Interviewer: What is the target?

Designer: An ASCH domain-containing protein from Leuconostoc, possibly just one domain of it. The binder is a nanobody, numbered sequentially along its chain.

Interviewer: The target sequence is MKALVIRQPYASQIMFGSKKIEYRSWHPGKVTDFLVVSSAKSQQGTFDLMLPKRTALATVHIDRVSQDDDIYAWHLTVTSWVKPFLVKGKLGWLSIDDRLIHQNTAVLADLKSYRCDKIVSSRIEPFEKELSAIAMSQMPKTYAKVLADSGLDELYKVWQARHQHGY

The starting nanobody is QVQLQESGGGLVQAGGSLRLSCAASGSVGRITRVDWDRQAPGKQRELVATINFLDSTNYADSVKGRFTISRDNAKNTVYLQMNSLKPEDTAVYYCNARIYYLEQGEYSYWGQGTQVTVSS

Modelled complex:
Amino acid sequence: MKALVIRQPYASQIMFGSKKIEYRSWHPGKVTDFLVVSSAKSQQGTFDLMLPKRTALATVHIDRVSQDDDIYAWHLTVTSWVKPFLVKGKLGWLSIDDRLIHQNTAVLADLKSYRCDKIVSSRIEPFEKELSAIAMSQMPKTYAKVLADSGLDELYKVWQARHQHGY
Amino acid sequence: QVQLQESGGGLVQAGGSLRLSCAASGSVGRITRVDWDRQAPGKQRELVATINFLDSTNYADSVKGRFTISRDNAKNTVYLQMNSLKPEDTAVYYCNARIYYLEQGEYSYWGQGTQVTVSS
Repeated sequence: MKALVIRQPYASQIMFGSKKIEYRSWHPGKVTDFLVVSSAKSQQGTFDLMLPKRTALATVHIDRVSQDDDIYAWHLTVTSWVKPFLVKGKLGWLSIDDRLIHQNTAVLADLKSYRCDKIVSSRIEPFEKELSAIAMSQMPKTYAKVLADSGLDELYKVWQARHQHGY
Repeated sequence: QVQLQESGGGLVQAGGSLRLSCAASGSVGRITRVDWDRQAPGKQRELVATINFLDSTNYADSVKGRFTISRDNAKNTVYLQMNSLKPEDTAVYYCNARIYYLEQGEYSYWGQGTQVTVSS
């Protein structure tokens, strides 16, 4: 299966169905379905320490491609969640061995309630736990200690201070 | 959307032992920290023990060496083993869990409490 590396938070937003359009400067060509892989690289100015990186998350279908000036809008529908696994990313299309991809389509029935009502169903729960564990294991130890001792709000403040010039 | 249920409280003689449980059910995300607090009649709620997702623990000085907090992530359950109980340990014991969700962030939940009564 073809895979695409997408920066957080956008990779997780696609997985959850809250982001339905991926913008690219290039057309997907003959690719109609692909595996979403989260990037190792953060989007500048975004807090993503609590989101899994270098991880296969979901499969999507490209319903259609529209063009606004020099930008292609890829209209996406989530087709499955996948059992998470680490992926070494590169620019452009990756080819992933289908034997590594274990799709779960049953979770799709629960995505609206998960996104809109914050309901973690029994079908979603294993994915929530595994992905959260991956994100926390990838967190630098100093940030993980701040989270453990002081919680998410303090972690965000510490992260903000380190990403400002003139410390 | 998350319920915490404390259990294992009751009446015990001084020097006895109890094991409290705090079980999380419902839409349980990733538990990042669990606290056991207690409140005696006419007193403020005090922190008794804590455990976080790094397995770091802390205890109030009044319970050090007598109480042990532990967790079972597979069961979404945290335990407080209370040994060498004293009449001063008489209180309602509450669990508080901080739970992280990938899309929604971090939330704090309280249980309803369980009564522990230590008689002389």

Where do they meet?

Designer: On a mostly helical surface, with nonpolar target residues such as F16, M136 and A148 alongside charged ones such as K118, E128 and K129. All structures and binding outcomes here are computed, not measured.

Interviewer: What do F53M in CDR2 and G105L in CDR3 do to the interaction?

Designer: They are predicted to loosen it greatly. Binder F53 lies against target M136, A144, L147 and A148, while G105 only grazes target L152. The candidate has no reliable placement, so I can't trace new contacts or separate the edits.

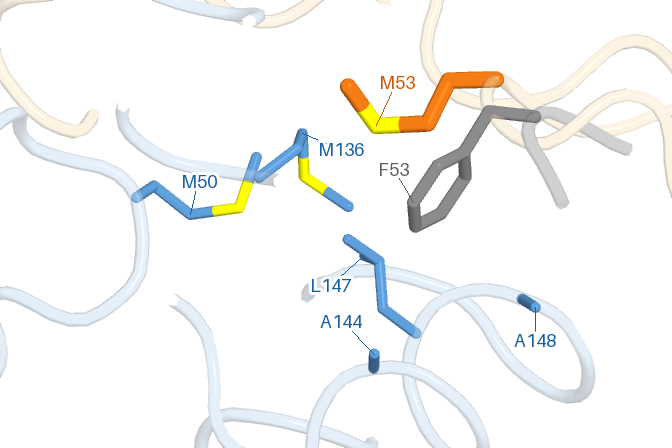
F53M near target M136, A144, L147 and A148, with the old side chain gray, the new one orange and target residues blue. These views use one predicted model apiece and draw its polar contacts as dashes; the text counts only contacts that most of the models share.

Interviewer: Is G29Q in CDR1, with Q104R in CDR3, an upgrade?

Designer: No, a large predicted downgrade. Binder G29 skims target K129, and Q104 hydrogen-bonds to target Y114's backbone and rests on K118. Arginine might be repelled by that lysine, but the modelled complex is too uncertain to tell.

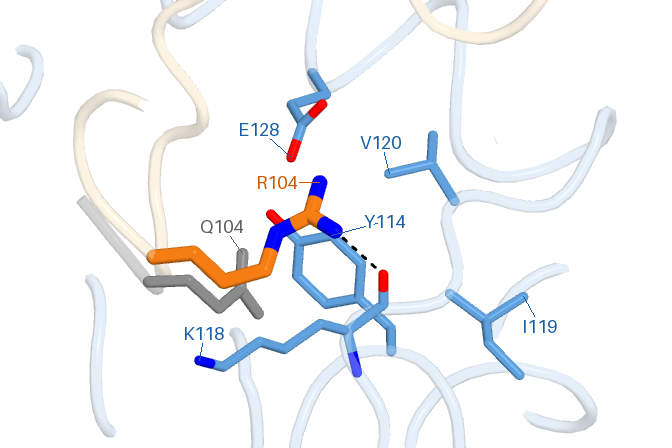
Q104R near target Y114, K118 and V120.

Interviewer: How do R30K in CDR1 and Y101R in CDR3 rank against the starting design?

Designer: Above it in predicted binding, so both enter the current lead. Binder K30 keeps target S132 and M136 but drops A133, and R101 touches target V120 as tyrosine did. Those contacts explain little, though elsewhere binder G29 gains a backbone hydrogen bond to target E125, and L102 and Q104 add packing.

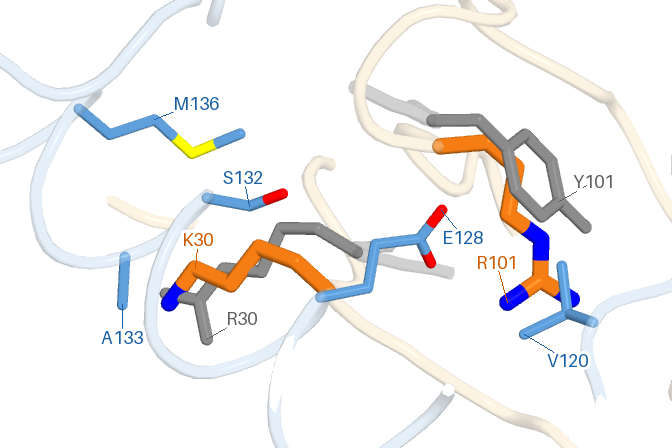
R30K and Y101R near target V120, S132, A133 and M136.

Interviewer: Is binding diminished with Y100L and Y107W, both in CDR3?

Designer: Yes, sharply, in the prediction. Binder Y100 spans target M50, S132, M136 and L152 and hydrogen-bonds to M50's backbone. Leucine, shorter and without a hydroxyl, keeps only the packing against the methionines. Binder Y107 brushes target K118, while tryptophan finds no lasting partner.

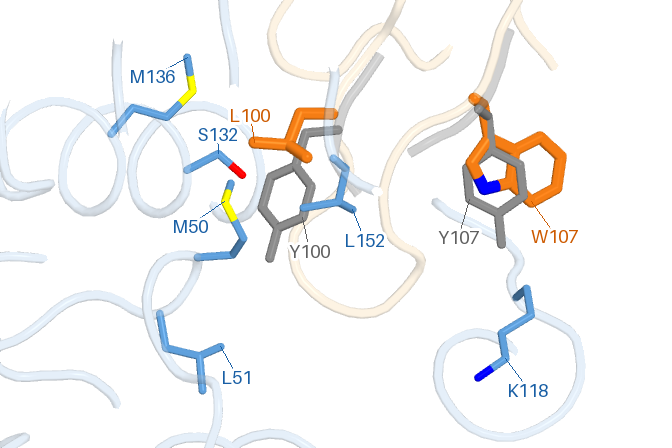
Y100L and Y107W near target M50, K118, M136 and L152.

Interviewer: Do F53L and Y107Q improve affinity?

Designer: No, predicted affinity drops steeply, and the nanobody can't be placed with confidence. Binder Y107 offers little contact to lose, so I suspect leucine poorly replaces the F53 ring on the target's nonpolar patch.

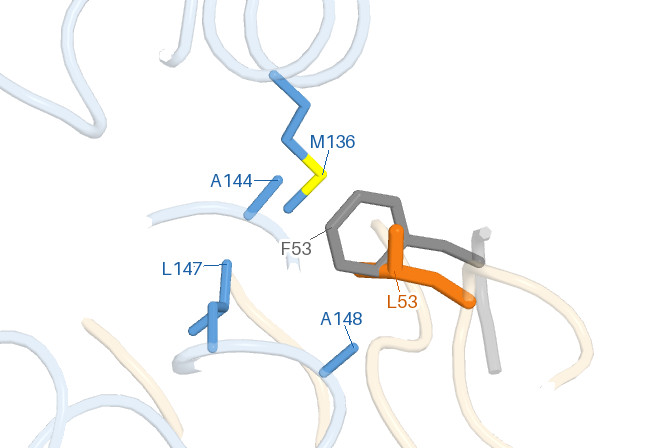
F53L near target M136, A144, L147 and A148.

Interviewer: Do K30F and, in CDR3, L102M leave binding better or worse?

Designer: Better, as modelled, and both are carried forward. Binder F30 covers target S132 and M136 and regains A133, a largely nonpolar surface that plausibly suits a ring. M102 keeps leucine's contacts with target F16, E128 and L131, though not L51. Binder R98 also gains a hydrogen bond to target L147's backbone, while Y100 loses its bond to M50.

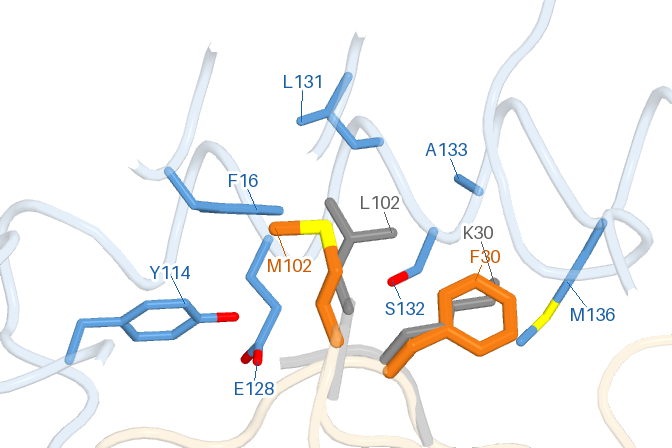
L102M and K30F near target F16, E128, L131, A133 and M136.

Interviewer: What do F53R and Y100I do to the interaction?

Designer: They loosen it severely in the model. Binder R53 brings charge to a nonpolar patch and merely grazes target M136 and A148. I100 retains only target M50, losing S132, M136 and L152. Losing either ring could be responsible.

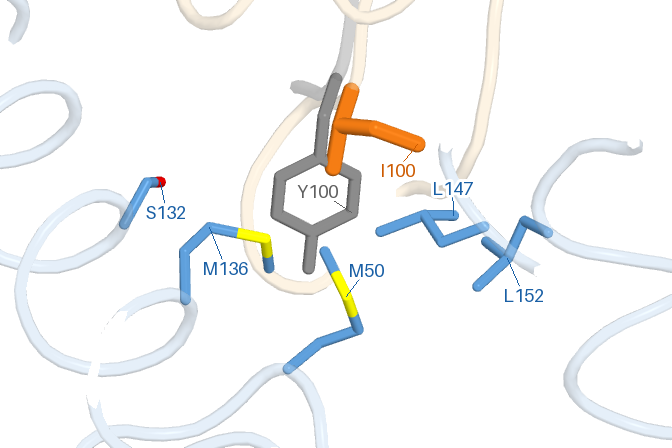
Y100I near target M50, S132, M136 and L152.

Interviewer: Is M102L with E106L, also in CDR3, an upgrade?

Designer: No, a predicted downgrade. Binder L102 makes the same contacts as methionine. L106 still touches target L152 but cannot make glutamate's hydrogen bond to its backbone. Binder R98 also loses its bonds to the target backbone, so the cost may be spread out.

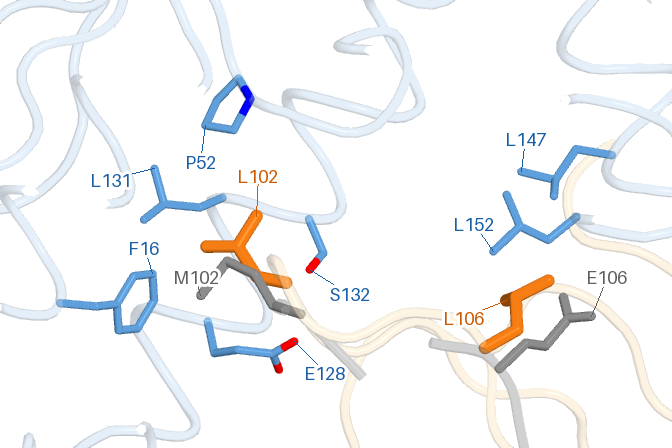
M102L and E106L near target F16, E128, L131 and L152.

Interviewer: Where do L54V in CDR2 and E103T in CDR3 rank?

Designer: Below the current lead in predicted binding. Binder L54 sits on target A144 and A148, which the shorter valine scarcely reaches. T103 trades glutamate's contact with target F16 for Y114 and K118. Both edits may give up useful nonpolar contact.

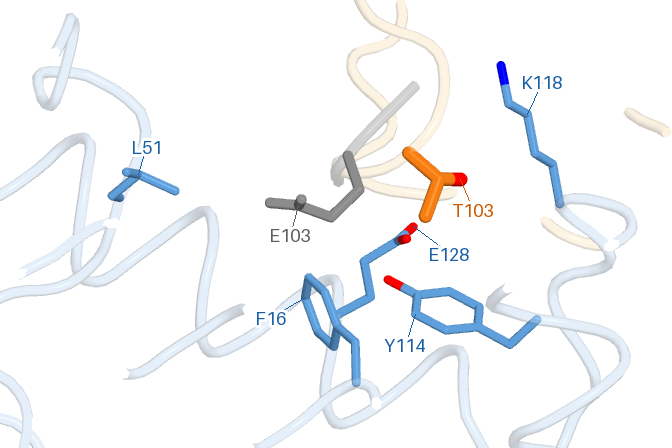
E103T near target F16, Y114 and K118.

Interviewer: Is binding diminished with G29S and E103L?

Designer: No, it is predicted to be enhanced, and this becomes the current lead. Binder S29 keeps the backbone bond to target E125 and adds a hydrogen bond to E128. L103 keeps target F16 and adds Y114 and K118, probably because leucine suits aromatic rings and lysine's hydrocarbon stem. The gain comes despite binder R101 losing a salt bridge with target E128.

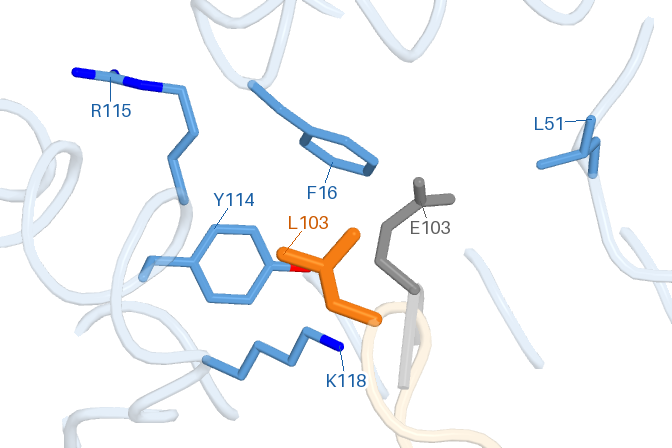
E103L near target F16, Y114 and K118.

Interviewer: Do S29H and, in CDR3, R98N improve affinity?

Designer: No, computed affinity falls a long way. Binder H29 leans on target V120 and E125 but loses both of serine's hydrogen bonds. R98 bonds to target L147's backbone and touches G151, whereas asparagine seems too short to hold any contact.

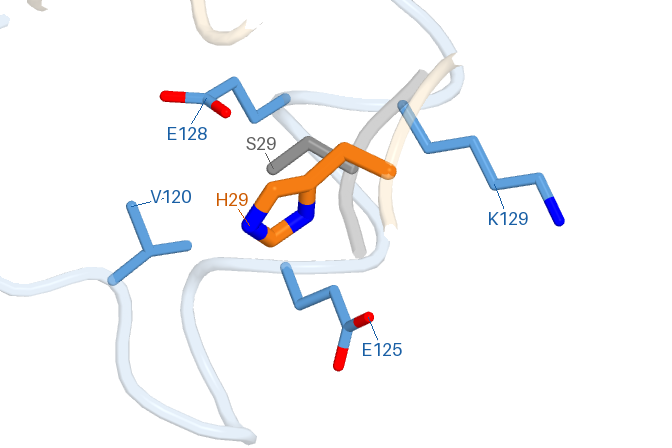
S29H near target V120, E125 and E128.

Interviewer: Better or worse with S29G and R101N?

Designer: Worse, by prediction. Binder G29 loses the bonds to target E125 and E128 and only skims K129. N101 still touches target V120, but lacks arginine's positive charge near this acidic stretch. That fits a useful role for serine without isolating it.

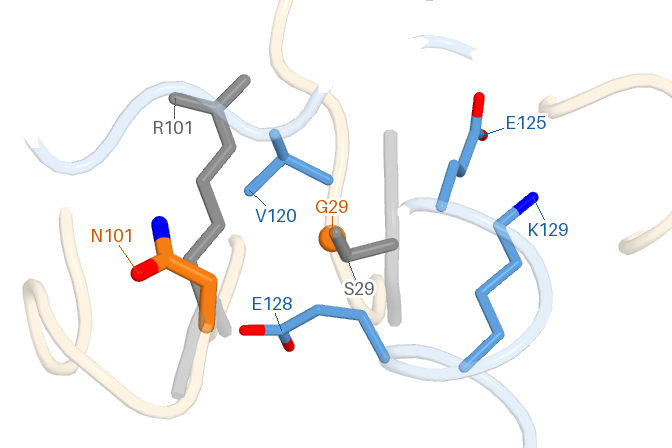
S29G and R101N near target V120, E125, E128 and K129.

Interviewer: What do F30R and M102F do to the interaction?

Designer: They are expected to loosen it considerably. Binder R30 keeps target M136 but loses S132 and A133. F102 adds target P52 and S132, yet its backbone bond moves from E128 to Y114. The rigid ring may displace the loop, so more contact needn't mean a better fit.

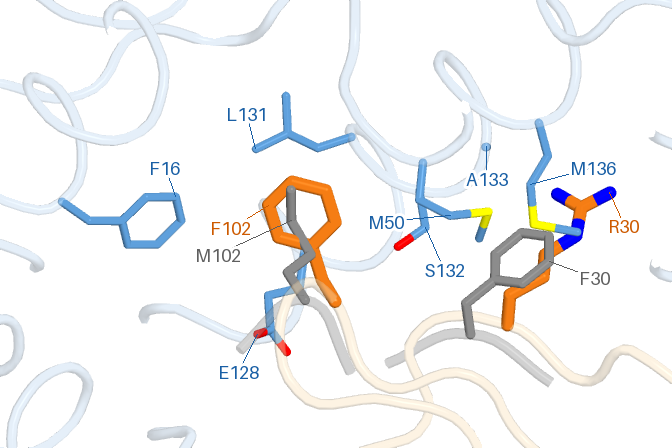
M102F and F30R near target F16, E128, S132, A133 and M136.

Interviewer: Is S27I in CDR1, with N52M in CDR2, an upgrade?

Designer: No, a major predicted downgrade. Binder I27 spreads from target V120 to S121, S122 and E125, but loses serine's hydrogen bond to V120's backbone. M52 extends beyond target A148 to D149 and S150. Binder F53 and L54 both lose target A144, suggesting the added bulk shifts the nanobody.

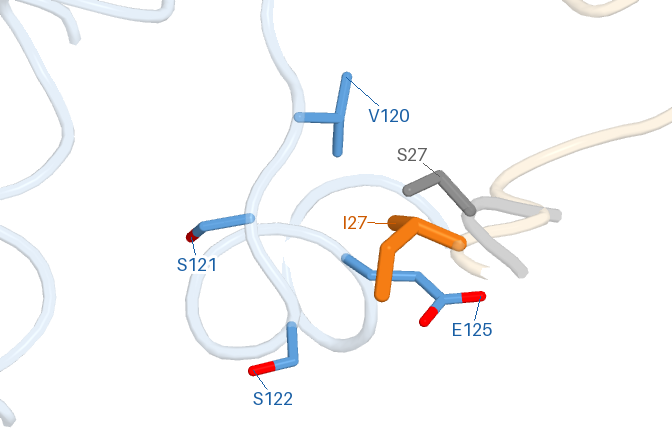
S27I near target V120, S121, S122 and E125.

Interviewer: How do S29K and L103D rank?

Designer: Far below the current lead in the predictions. Binder K29 touches target E128 but forms no salt bridge and loses serine's hydrogen bonds. D103, short and charged, hardly meets target F16 and Y114 and loses K118.

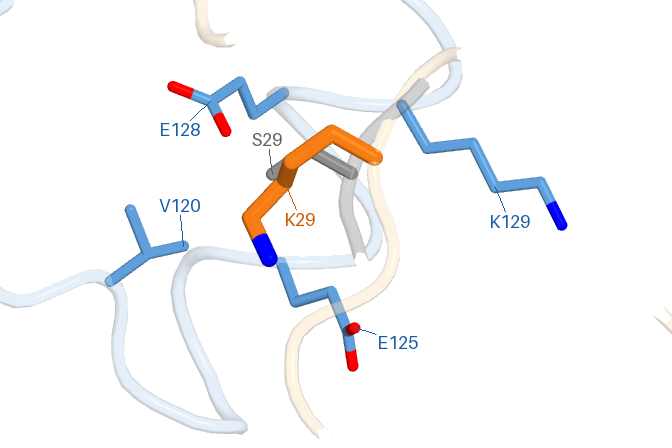
S29K near target E125, E128 and K129.

Interviewer: Is binding diminished with S27D and Y100Q?

Designer: Yes, heavily, as computed. Binder D27 still touches target V120 but loses the bond to its backbone, perhaps because aspartate can't donate a hydrogen as serine does. Q100 keeps target M50 and M136 but, unlike tyrosine, misses S132 and L152.

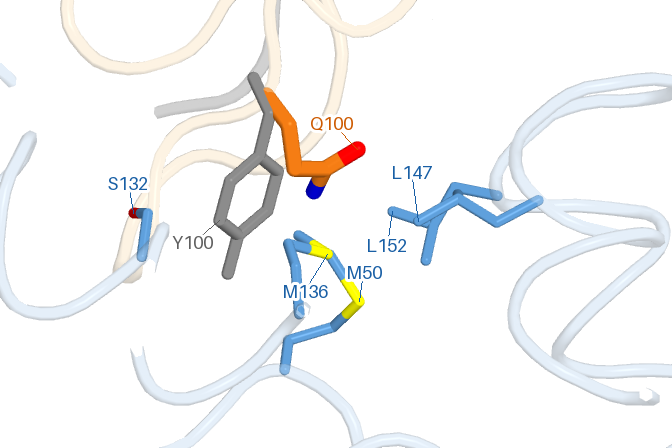
Y100Q near target M50, S132, M136 and L152.

Interviewer: Does R33Q in CDR1, with F53H, improve affinity?

Designer: No, predicted affinity plunges. Binder R33 hydrogen-bonds to target D149's backbone, while glutamine only brushes A148. H53 keeps target L147 and A148 but loses M136 and A144, suggesting a smaller, polar ring is a poor substitute.

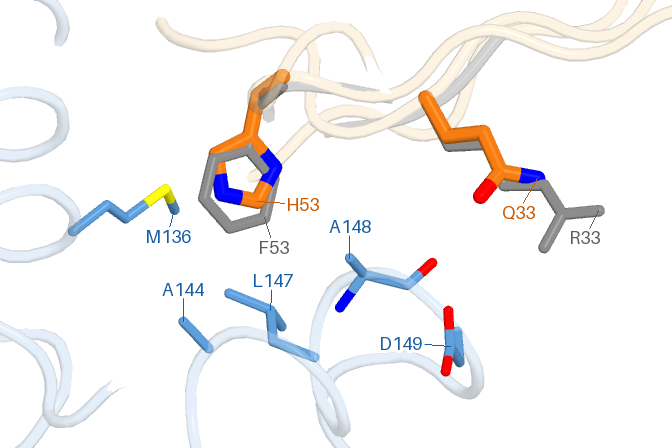
F53H and R33Q near target M136, A144, L147, A148 and D149.

Interviewer: Better or worse with R33N and E106M?

Designer: Neither; predicted binding is about equal, and the current lead stays. Binder N33 hydrogen-bonds to target A148's backbone in place of D149's. M106 keeps touching target L152 without glutamate's hydrogen bond, so that bond appears dispensable in this pairing.

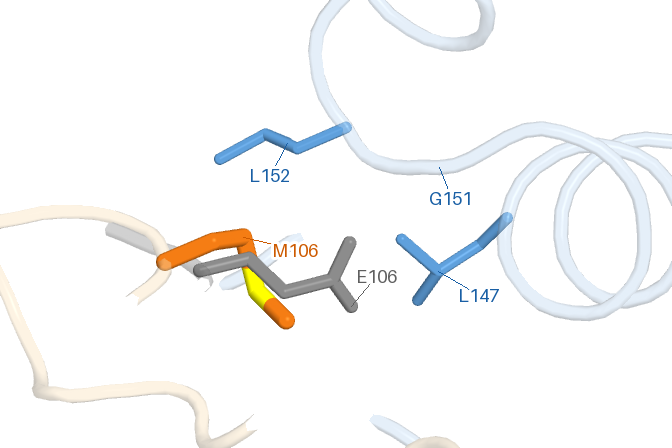
E106M near target L147, G151 and L152.

Interviewer: Which design comes out best overall?

Designer: The one carrying G29S, R30F, Y101R, L102M and E103L. It has a confidently modelled interface and is predicted to bind far better than the start.

Its sequence is QVQLQESGGGLVQAGGSLRLSCAASGSVSFITRVDWDRQAPGKQRELVATINFLDSTNYADSVKGRFTISRDNAKNTVYLQMNSLKPEDTAVYYCNARIYRMLQGEYSYWGQGTQVTVSS

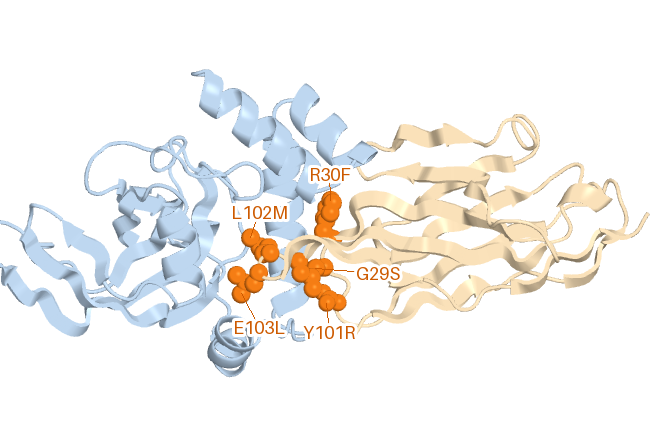
The whole final complex, target pale blue and binder pale orange, with side chains that differ from the start as orange spheres.

Interviewer: What does this target want from a binder?

Designer: Edits came in pairs, so single-position preferences are inferences. The predictions favor aromatic binder residues around target M136: F30, F53 and Y100. Every candidate replacing either of the last two fares far worse. They also favor nonpolar side chains with enough reach: binder L54 on target A144 and A148, and M102 and L103 around target F16.

For hydrogen bonds, they favor small donors at binder S27 and S29, facing target V120 and E128, and the long R98 reaching target L147's backbone. Binder R101 and Q104 are worth keeping, while positions 33 and 106 tolerate some substitutions. The predictions argue against bulk at binder 27, 29 and 52, charge at 53 or 103, and trading the aromatic rings for smaller side chains.